The target was an Ig-like domain of rat mucosal addressin cell adhesion molecule 1: PSTPLSSEGPCYPEIHQNPEADWELLCEASCGSGVTVHWTLAPGDLAAYHKREAGAQAWLSVLPLGPIPEGWFQCRMDPGGQVTSLYVTG

The starting binder was a nanobody, numbered sequentially along its chain: QVQLVESGGGLVQAGGSLRLSCAVSGRTSSIYAMGWFRQAPGKEREFVATILWSGGNTLYADSVKGRFTISRDTAKNMVFLQMNSLKIEDTALYYCAVDRLPSDGLISTSFGYDYWGQGTQVTVSS

Predicted structure:
């Protein structure tokens, strides 16, 4: 994993494409204690996506199911409010 | 292996402008994105803006849209933040950060920002 600088930096979530599915993104925090993650931005309207959240993991897929569209996605870790952004290419 | 040095901070009156710079050195061939973050005393570090290194696509926090502009100069390995119409609530320590491509060849993955500068202070007075 990519880890902090010469001094310890903040914990940030990671965004991954699901290896079994090109229709789903995973946001995951492998650092921090007692953290939760949440999808906060996706191309178009975030309400058009299906979200599944379970503690330090959150999945995002489109409805109706199909390939993840091109654009910026953001995931936020709480407590702390750290966000990570990924640009998905079409 | 990547070092980041921010500059351009200072004291400015509300409504004023500042331009922050971040010089990137070391192994710069693997940069995916550069970002600006800020942290005010007693608050969590918050996202300000990011820019894709290759494509130049930008993303801004809602609180700065229309006032701040992120840009980059890939030939000089620099990223900039033009801050206009500054408000007192913009007072913070501003950090430059880099998100690098994974070395293992996986499909597009963001690991979060792995290298950070030490920050440059922006203070907005009334």

All structures and effects on binding below were computed predictions, not measurements.

The site lay mainly on the target's strands. The binder's CDR2 gathered around target W72 and Y87, with CDR1 nearby at L86 and Y87. CDR3 ran along target E14 to H16, and framework residues covered target P10, Y12, G80 and V83.

Round 1 made Y32W in CDR1, and the predicted binding verdict was much worse. The tyrosine had rested against target L86 and hydrogen-bonded to the backbone of Y87, whereas the variant could not be placed reliably. Tryptophan is bulkier and lacks the hydroxyl, and either difference may have mattered.

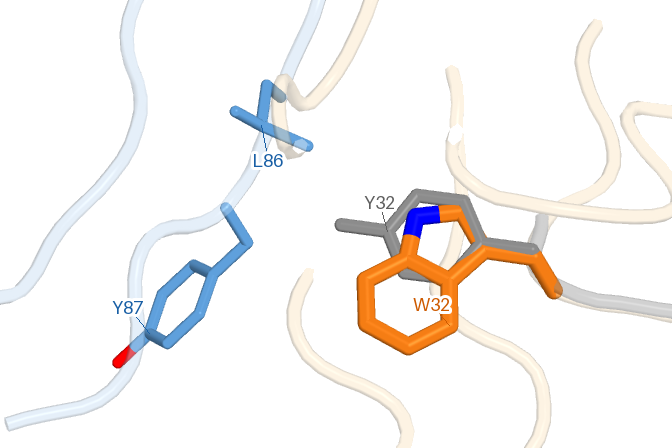
Y32W beside target L86 and Y87, with the old side chain gray, the new one orange and target residues blue. In every panel, a dashed line is a polar contact in that particular model; the text counts only contacts that most of the models share.

Round 2 combined T50I and N57S in CDR2, a predicted loss for binding. Both original residues had touched target W72, and N57 had also packed against and hydrogen-bonded to Y87. The shorter serine may have fallen short of that partner, but the new pose was uncertain and neither substitution was tested separately in this round.

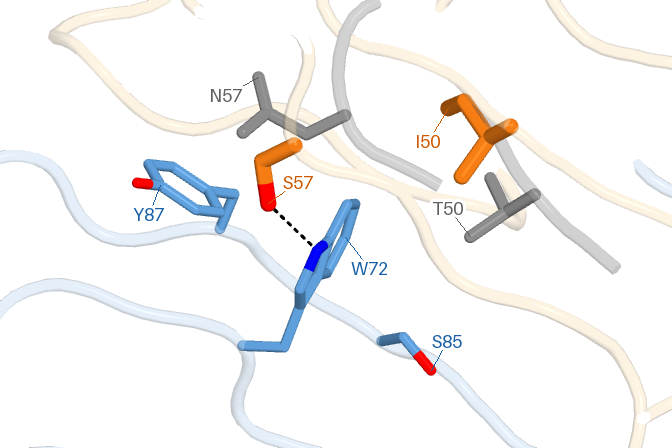
T50I and N57S near target W72, S85 and Y87.

In round 3, with S110L, F111W and D114S in CDR3, modelled recognition was far poorer than in the running best. Binder S110 had hydrogen-bonded to the backbones of target I15 and S85, F111 had leaned on E14, and D114 had grazed L5. No dependable pose emerged. Enlarging two adjacent interface residues may have crowded the loop.

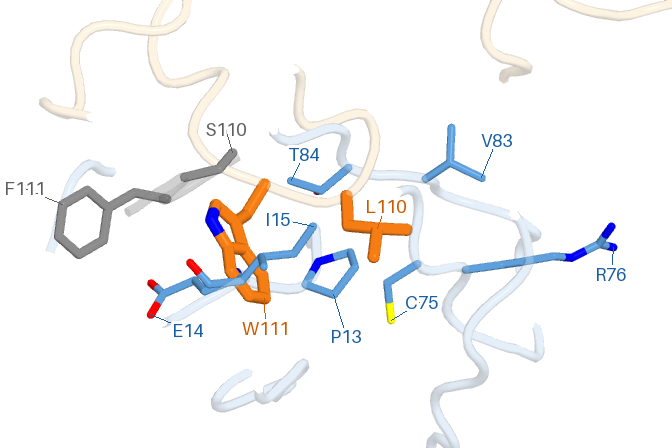
S110L and F111W near target P13, E14, I15 and T84.

In round 4, L52V in CDR2 and T109K in CDR3 rendered the binder less sticky in the prediction. L52 had lain against target W72 and Y87, and T109 against H16. Without a trustworthy structure, the contacts offered no explanation.

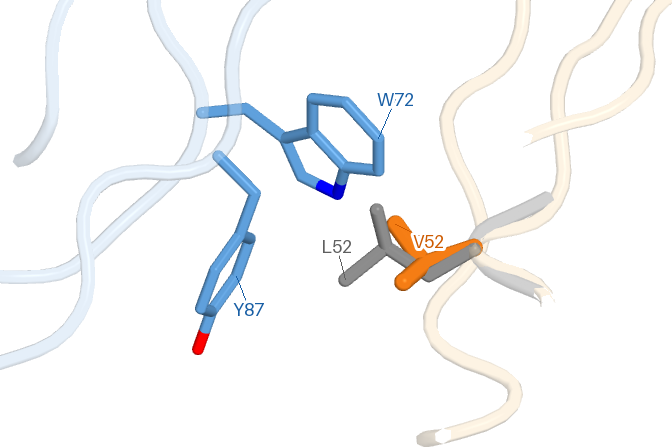
L52V beside target W72 and Y87.

Per the model, round 5's S110E and Y113K in CDR3 probably lowered affinity sharply. Binder S110 had sat close against the target's backbone, while Y113 had only brushed V83. The variant found no settled position, perhaps because long, charged side chains are costly to bury.

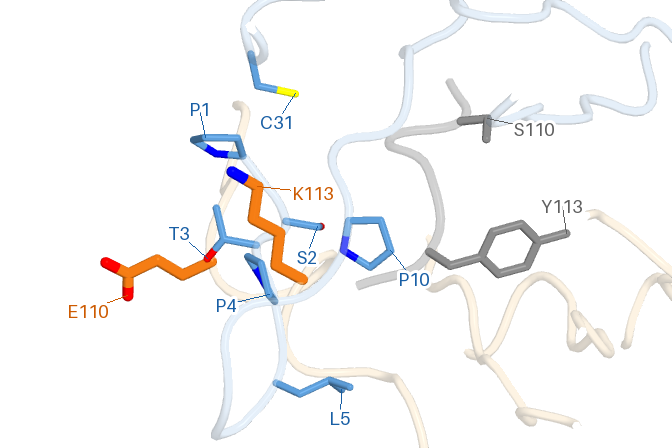
S110E and Y113K with target P1 to L5 and P10.

For round 6's L52V, S108V and T109K, the interface was predicted to bind better, and this variant became the running best. Binder V52 kept the leucine's contacts with target W72 and Y87. In CDR3, S108 had barely reached target Q17, but V108 packed against H16 and N18. K109 traded the threonine's contact with H16 for a backbone hydrogen bond to Q17. The backbone pairing with target I15 and the packing on L86 passed from binder S110 to F111, while S110 left S85 and bonded to H16.

The loop had thus shifted by about one residue along the target strand. Only S108V distinguished this variant from round 4, so valine made the difference in that background, plausibly because its branched side chain favors an extended backbone and adds nonpolar surface.

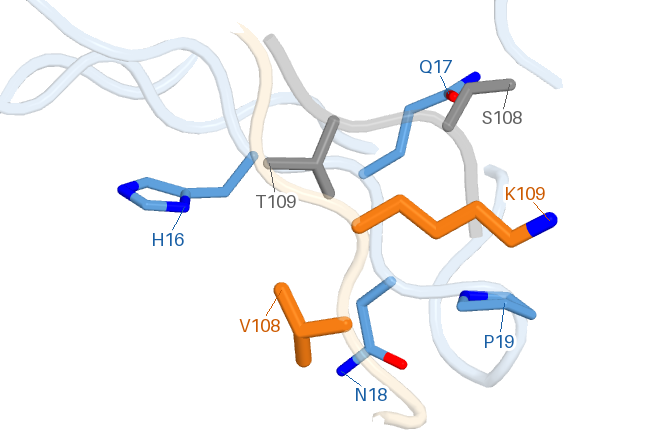
S108V and T109K along target H16, Q17, N18 and P19.

Round 7 made L59I in CDR2, and predicted binding worsened greatly. Leucine had nestled against target L41 and W72, but the isoleucine variant had no reliable pose. Since the two residues are isomers, shape was the likely issue: isoleucine branches closer to the backbone.

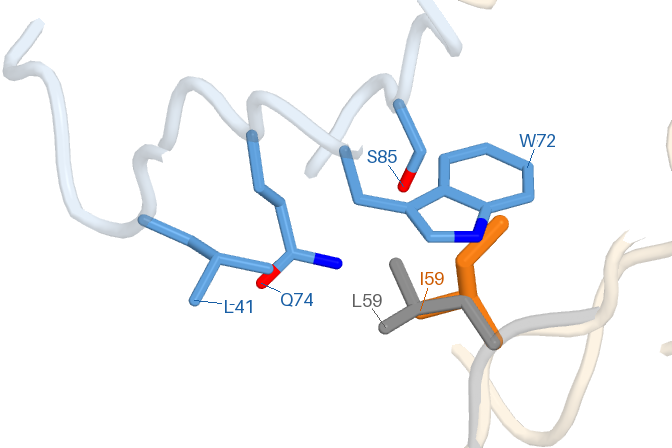
L59I among target L41, W72, Q74 and S85.

Round 8's Y115F in CDR3 was a computed gain for binding and was carried forward. The tyrosine had skimmed target P4 and S6, and the phenylalanine settled against S7, although binder N57 lost its hydrogen bond to target Y87. Removing the hydroxyl may have let the ring sit more comfortably, but these modest changes did not clearly explain the gain.

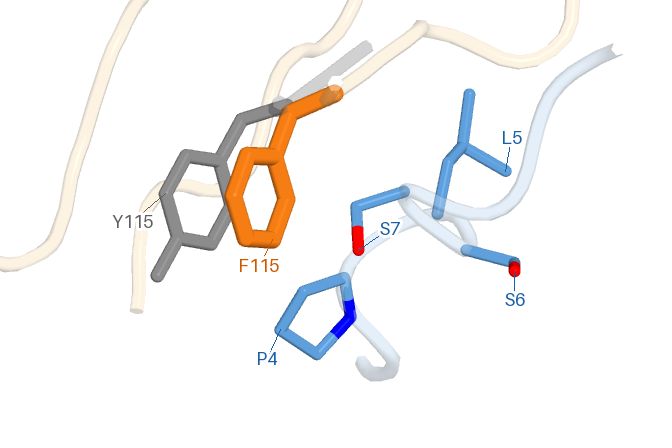
Y115F beside target P4, L5, S6 and S7.

In round 9, with N57S alone, predicted recognition was poorer than in the running best. Serine touched target W72 and Y87 just as asparagine had, so the contacts did not reveal the cause. The smaller side chain may have covered those rings less fully, which would also fit round 2.

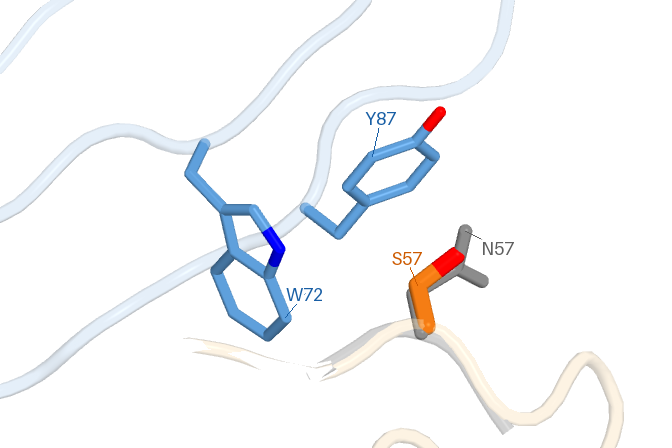
N57S beside target W72 and Y87.

In round 10, L59M and Y113L left the modelled binder far less sticky. L59 had packed against target L41 and W72, while Y113 had lightly touched Y12 and V83 to S85. The new arrangement was unresolved. Flexible methionine may have fitted less snugly, or the lost aromatic ring may have mattered.

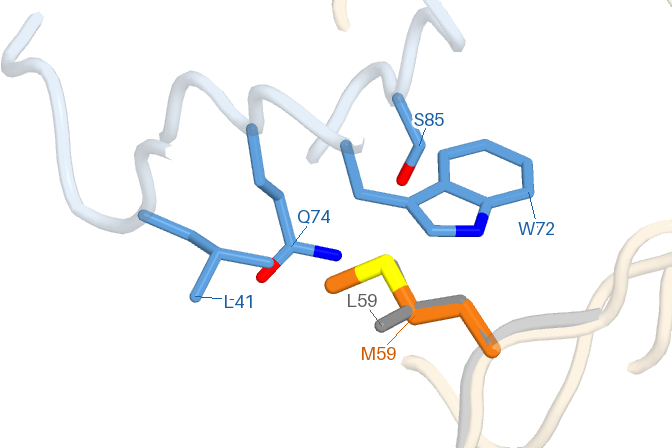
L59M among target L41, W72, Q74 and S85.

Round 11 paired G112F with Y113I in CDR3 and, according to the model, probably cut affinity severely. Binder G112 had lain just within reach of target Y12, P13 and T84, with Y113 loosely alongside. No convincing pose resulted. A ring in place of glycine demands room and restricts the backbone, though the pair's effects could not be separated.

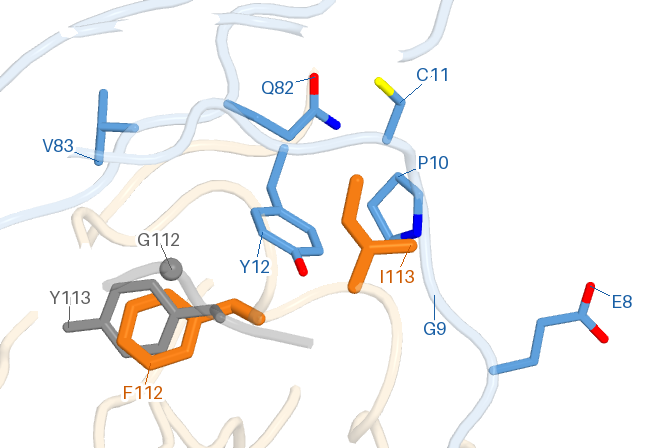
G112F and Y113I near target P10, Y12, Q82 and V83.

With round 12's T50I in CDR2 and R100E in CDR3, the interface was predicted to bind far better, giving a new running best. Binder I50 retained the threonine's contact with target W72 and also reached S85. R100 had lacked a steady partner, whereas E100 lay against target P1. Binder L59 picked up target Q74 and Y113 packed against Y12, while F47 left V83.

Isoleucine plausibly offered a better nonpolar surface beside the tryptophan, but the credit belonged to the pair. Its presence here also suggested that N57S had been the liability in round 2.

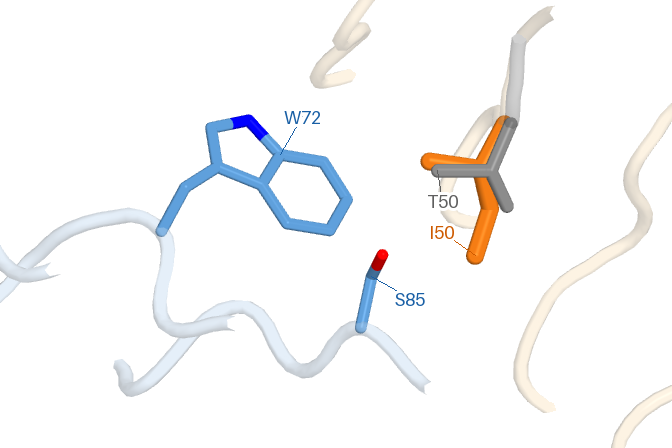
T50I beside target W72 and S85.

Round 13 made F111I in CDR3, and the computed verdict was much worse. Phenylalanine had packed against target Q17 and L86 while its backbone paired with I15. Isoleucine touched T84 and L86 but lost both Q17 and the pairing. New contacts elsewhere, including binder I107 with target P19, came with losses at binder I50, L59 and V108. The ring had apparently helped hold the loop in register.

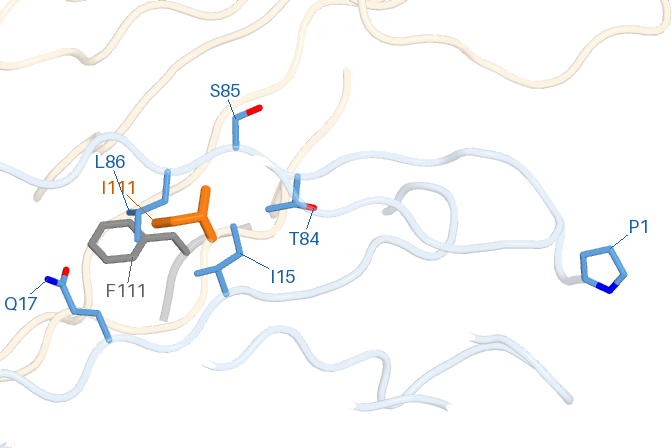
F111I among target I15, Q17, T84 and L86.

Round 14's D99L, S110L and D114M in CDR3 were a large predicted loss. The aspartates had been near target P1, D99 only marginally, and S110 had hydrogen-bonded to H16. The variant could not be positioned with confidence. Leucine cannot replace serine's hydroxyl, but any of these changes could have contributed.

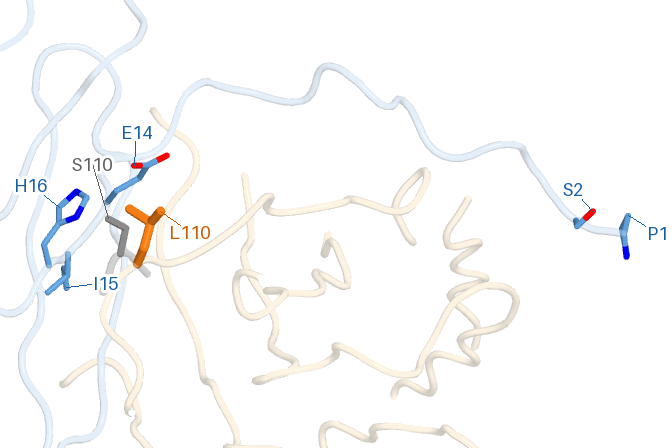
S110L near target E14, I15 and H16.

In round 15's L59Y variant, modelled recognition fell far below that of the running best. Leucine had fitted among target L41, W72 and Q74, and tyrosine yielded no credible pose. Together with round 7, this suggested a spot selective for leucine's shape.

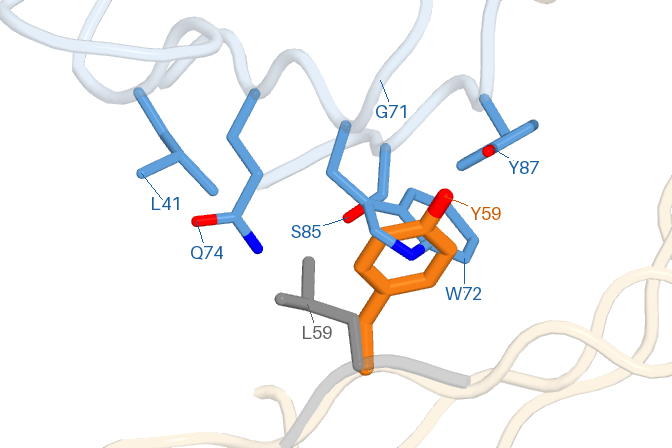
L59Y among target L41, W72, Q74 and Y87.

In round 16, L59F and Y113L made the binder much less sticky in the model. Binder L59 had occupied that same spot, and Y113 had packed against target Y12 and T84. The pose was again uncertain. A poorly fitting ring at 59 would agree with round 15, although Y113L could have shared the blame.

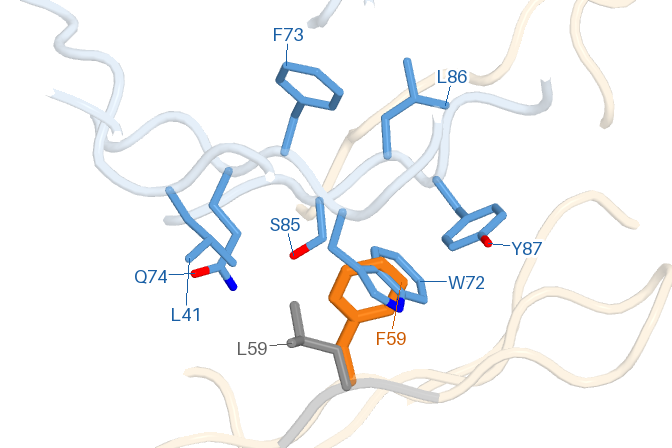
L59F among target L41, W72, Q74 and Y87.

Per the model, round 17's K109S in CDR3 probably lowered affinity greatly, and no reliable pose was found. Binder K109 had bonded to target Q17 through its backbone, which serine could also do, so the contacts did not explain the loss. Lysine may have supported the loop's conformation indirectly.

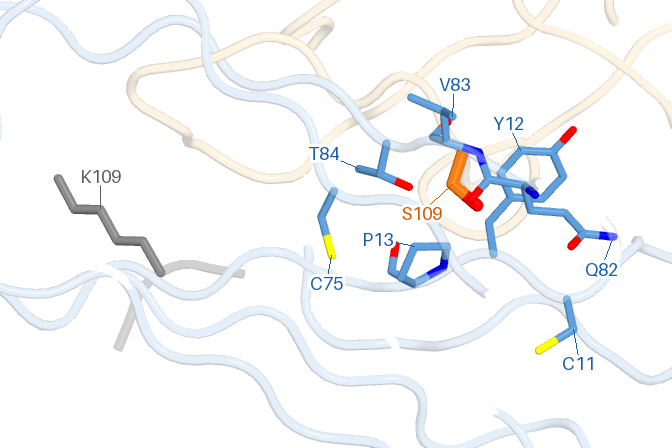
K109S with target Y12, P13, V83 and T84.

The best design overall came from round 12 and carried T50I, L52V, R100E, S108V, T109K and Y115F. It had a confidently modelled interface and was predicted to bind far better than the starting nanobody.

Its sequence was: QVQLVESGGGLVQAGGSLRLSCAVSGRTSSIYAMGWFRQAPGKEREFVAIIVWSGGNTLYADSVKGRFTISRDTAKNMVFLQMNSLKIEDTALYYCAVDELPSDGLIVKSFGYDFWGQGTQVTVSS

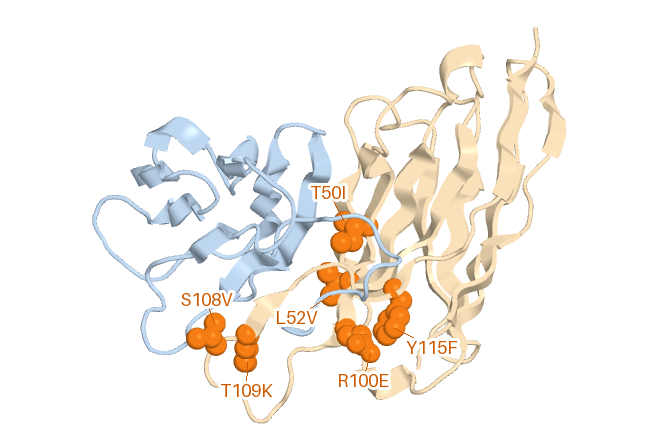
The final complex, with the target pale blue, the binder pale orange and side chains that differ from the start as orange spheres.

The predictions favored a binder that gripped two neighboring regions of this target. Around target L41, W72 and Y87, they preferred leucine at binder 59, asparagine over serine at 57 and tyrosine over tryptophan at 32. Compact nonpolar residues at 50 and 52 accompanied the gains, though neither was tested alone. Along target I15 to N18, they favored backbone pairing with CDR3, supported by valine at 108, lysine rather than serine at 109 and phenylalanine at 111.

Binder F37, Y113 and W116 covered target Y12, E100 and D114 met P1, and phenylalanine was preferred to tyrosine at 115. The predictions argued against reshaping L59 or removing the ring of F111. More tentatively, because those substitutions always came in groups, they favored keeping the small S110 and G112 and the aromatic Y113.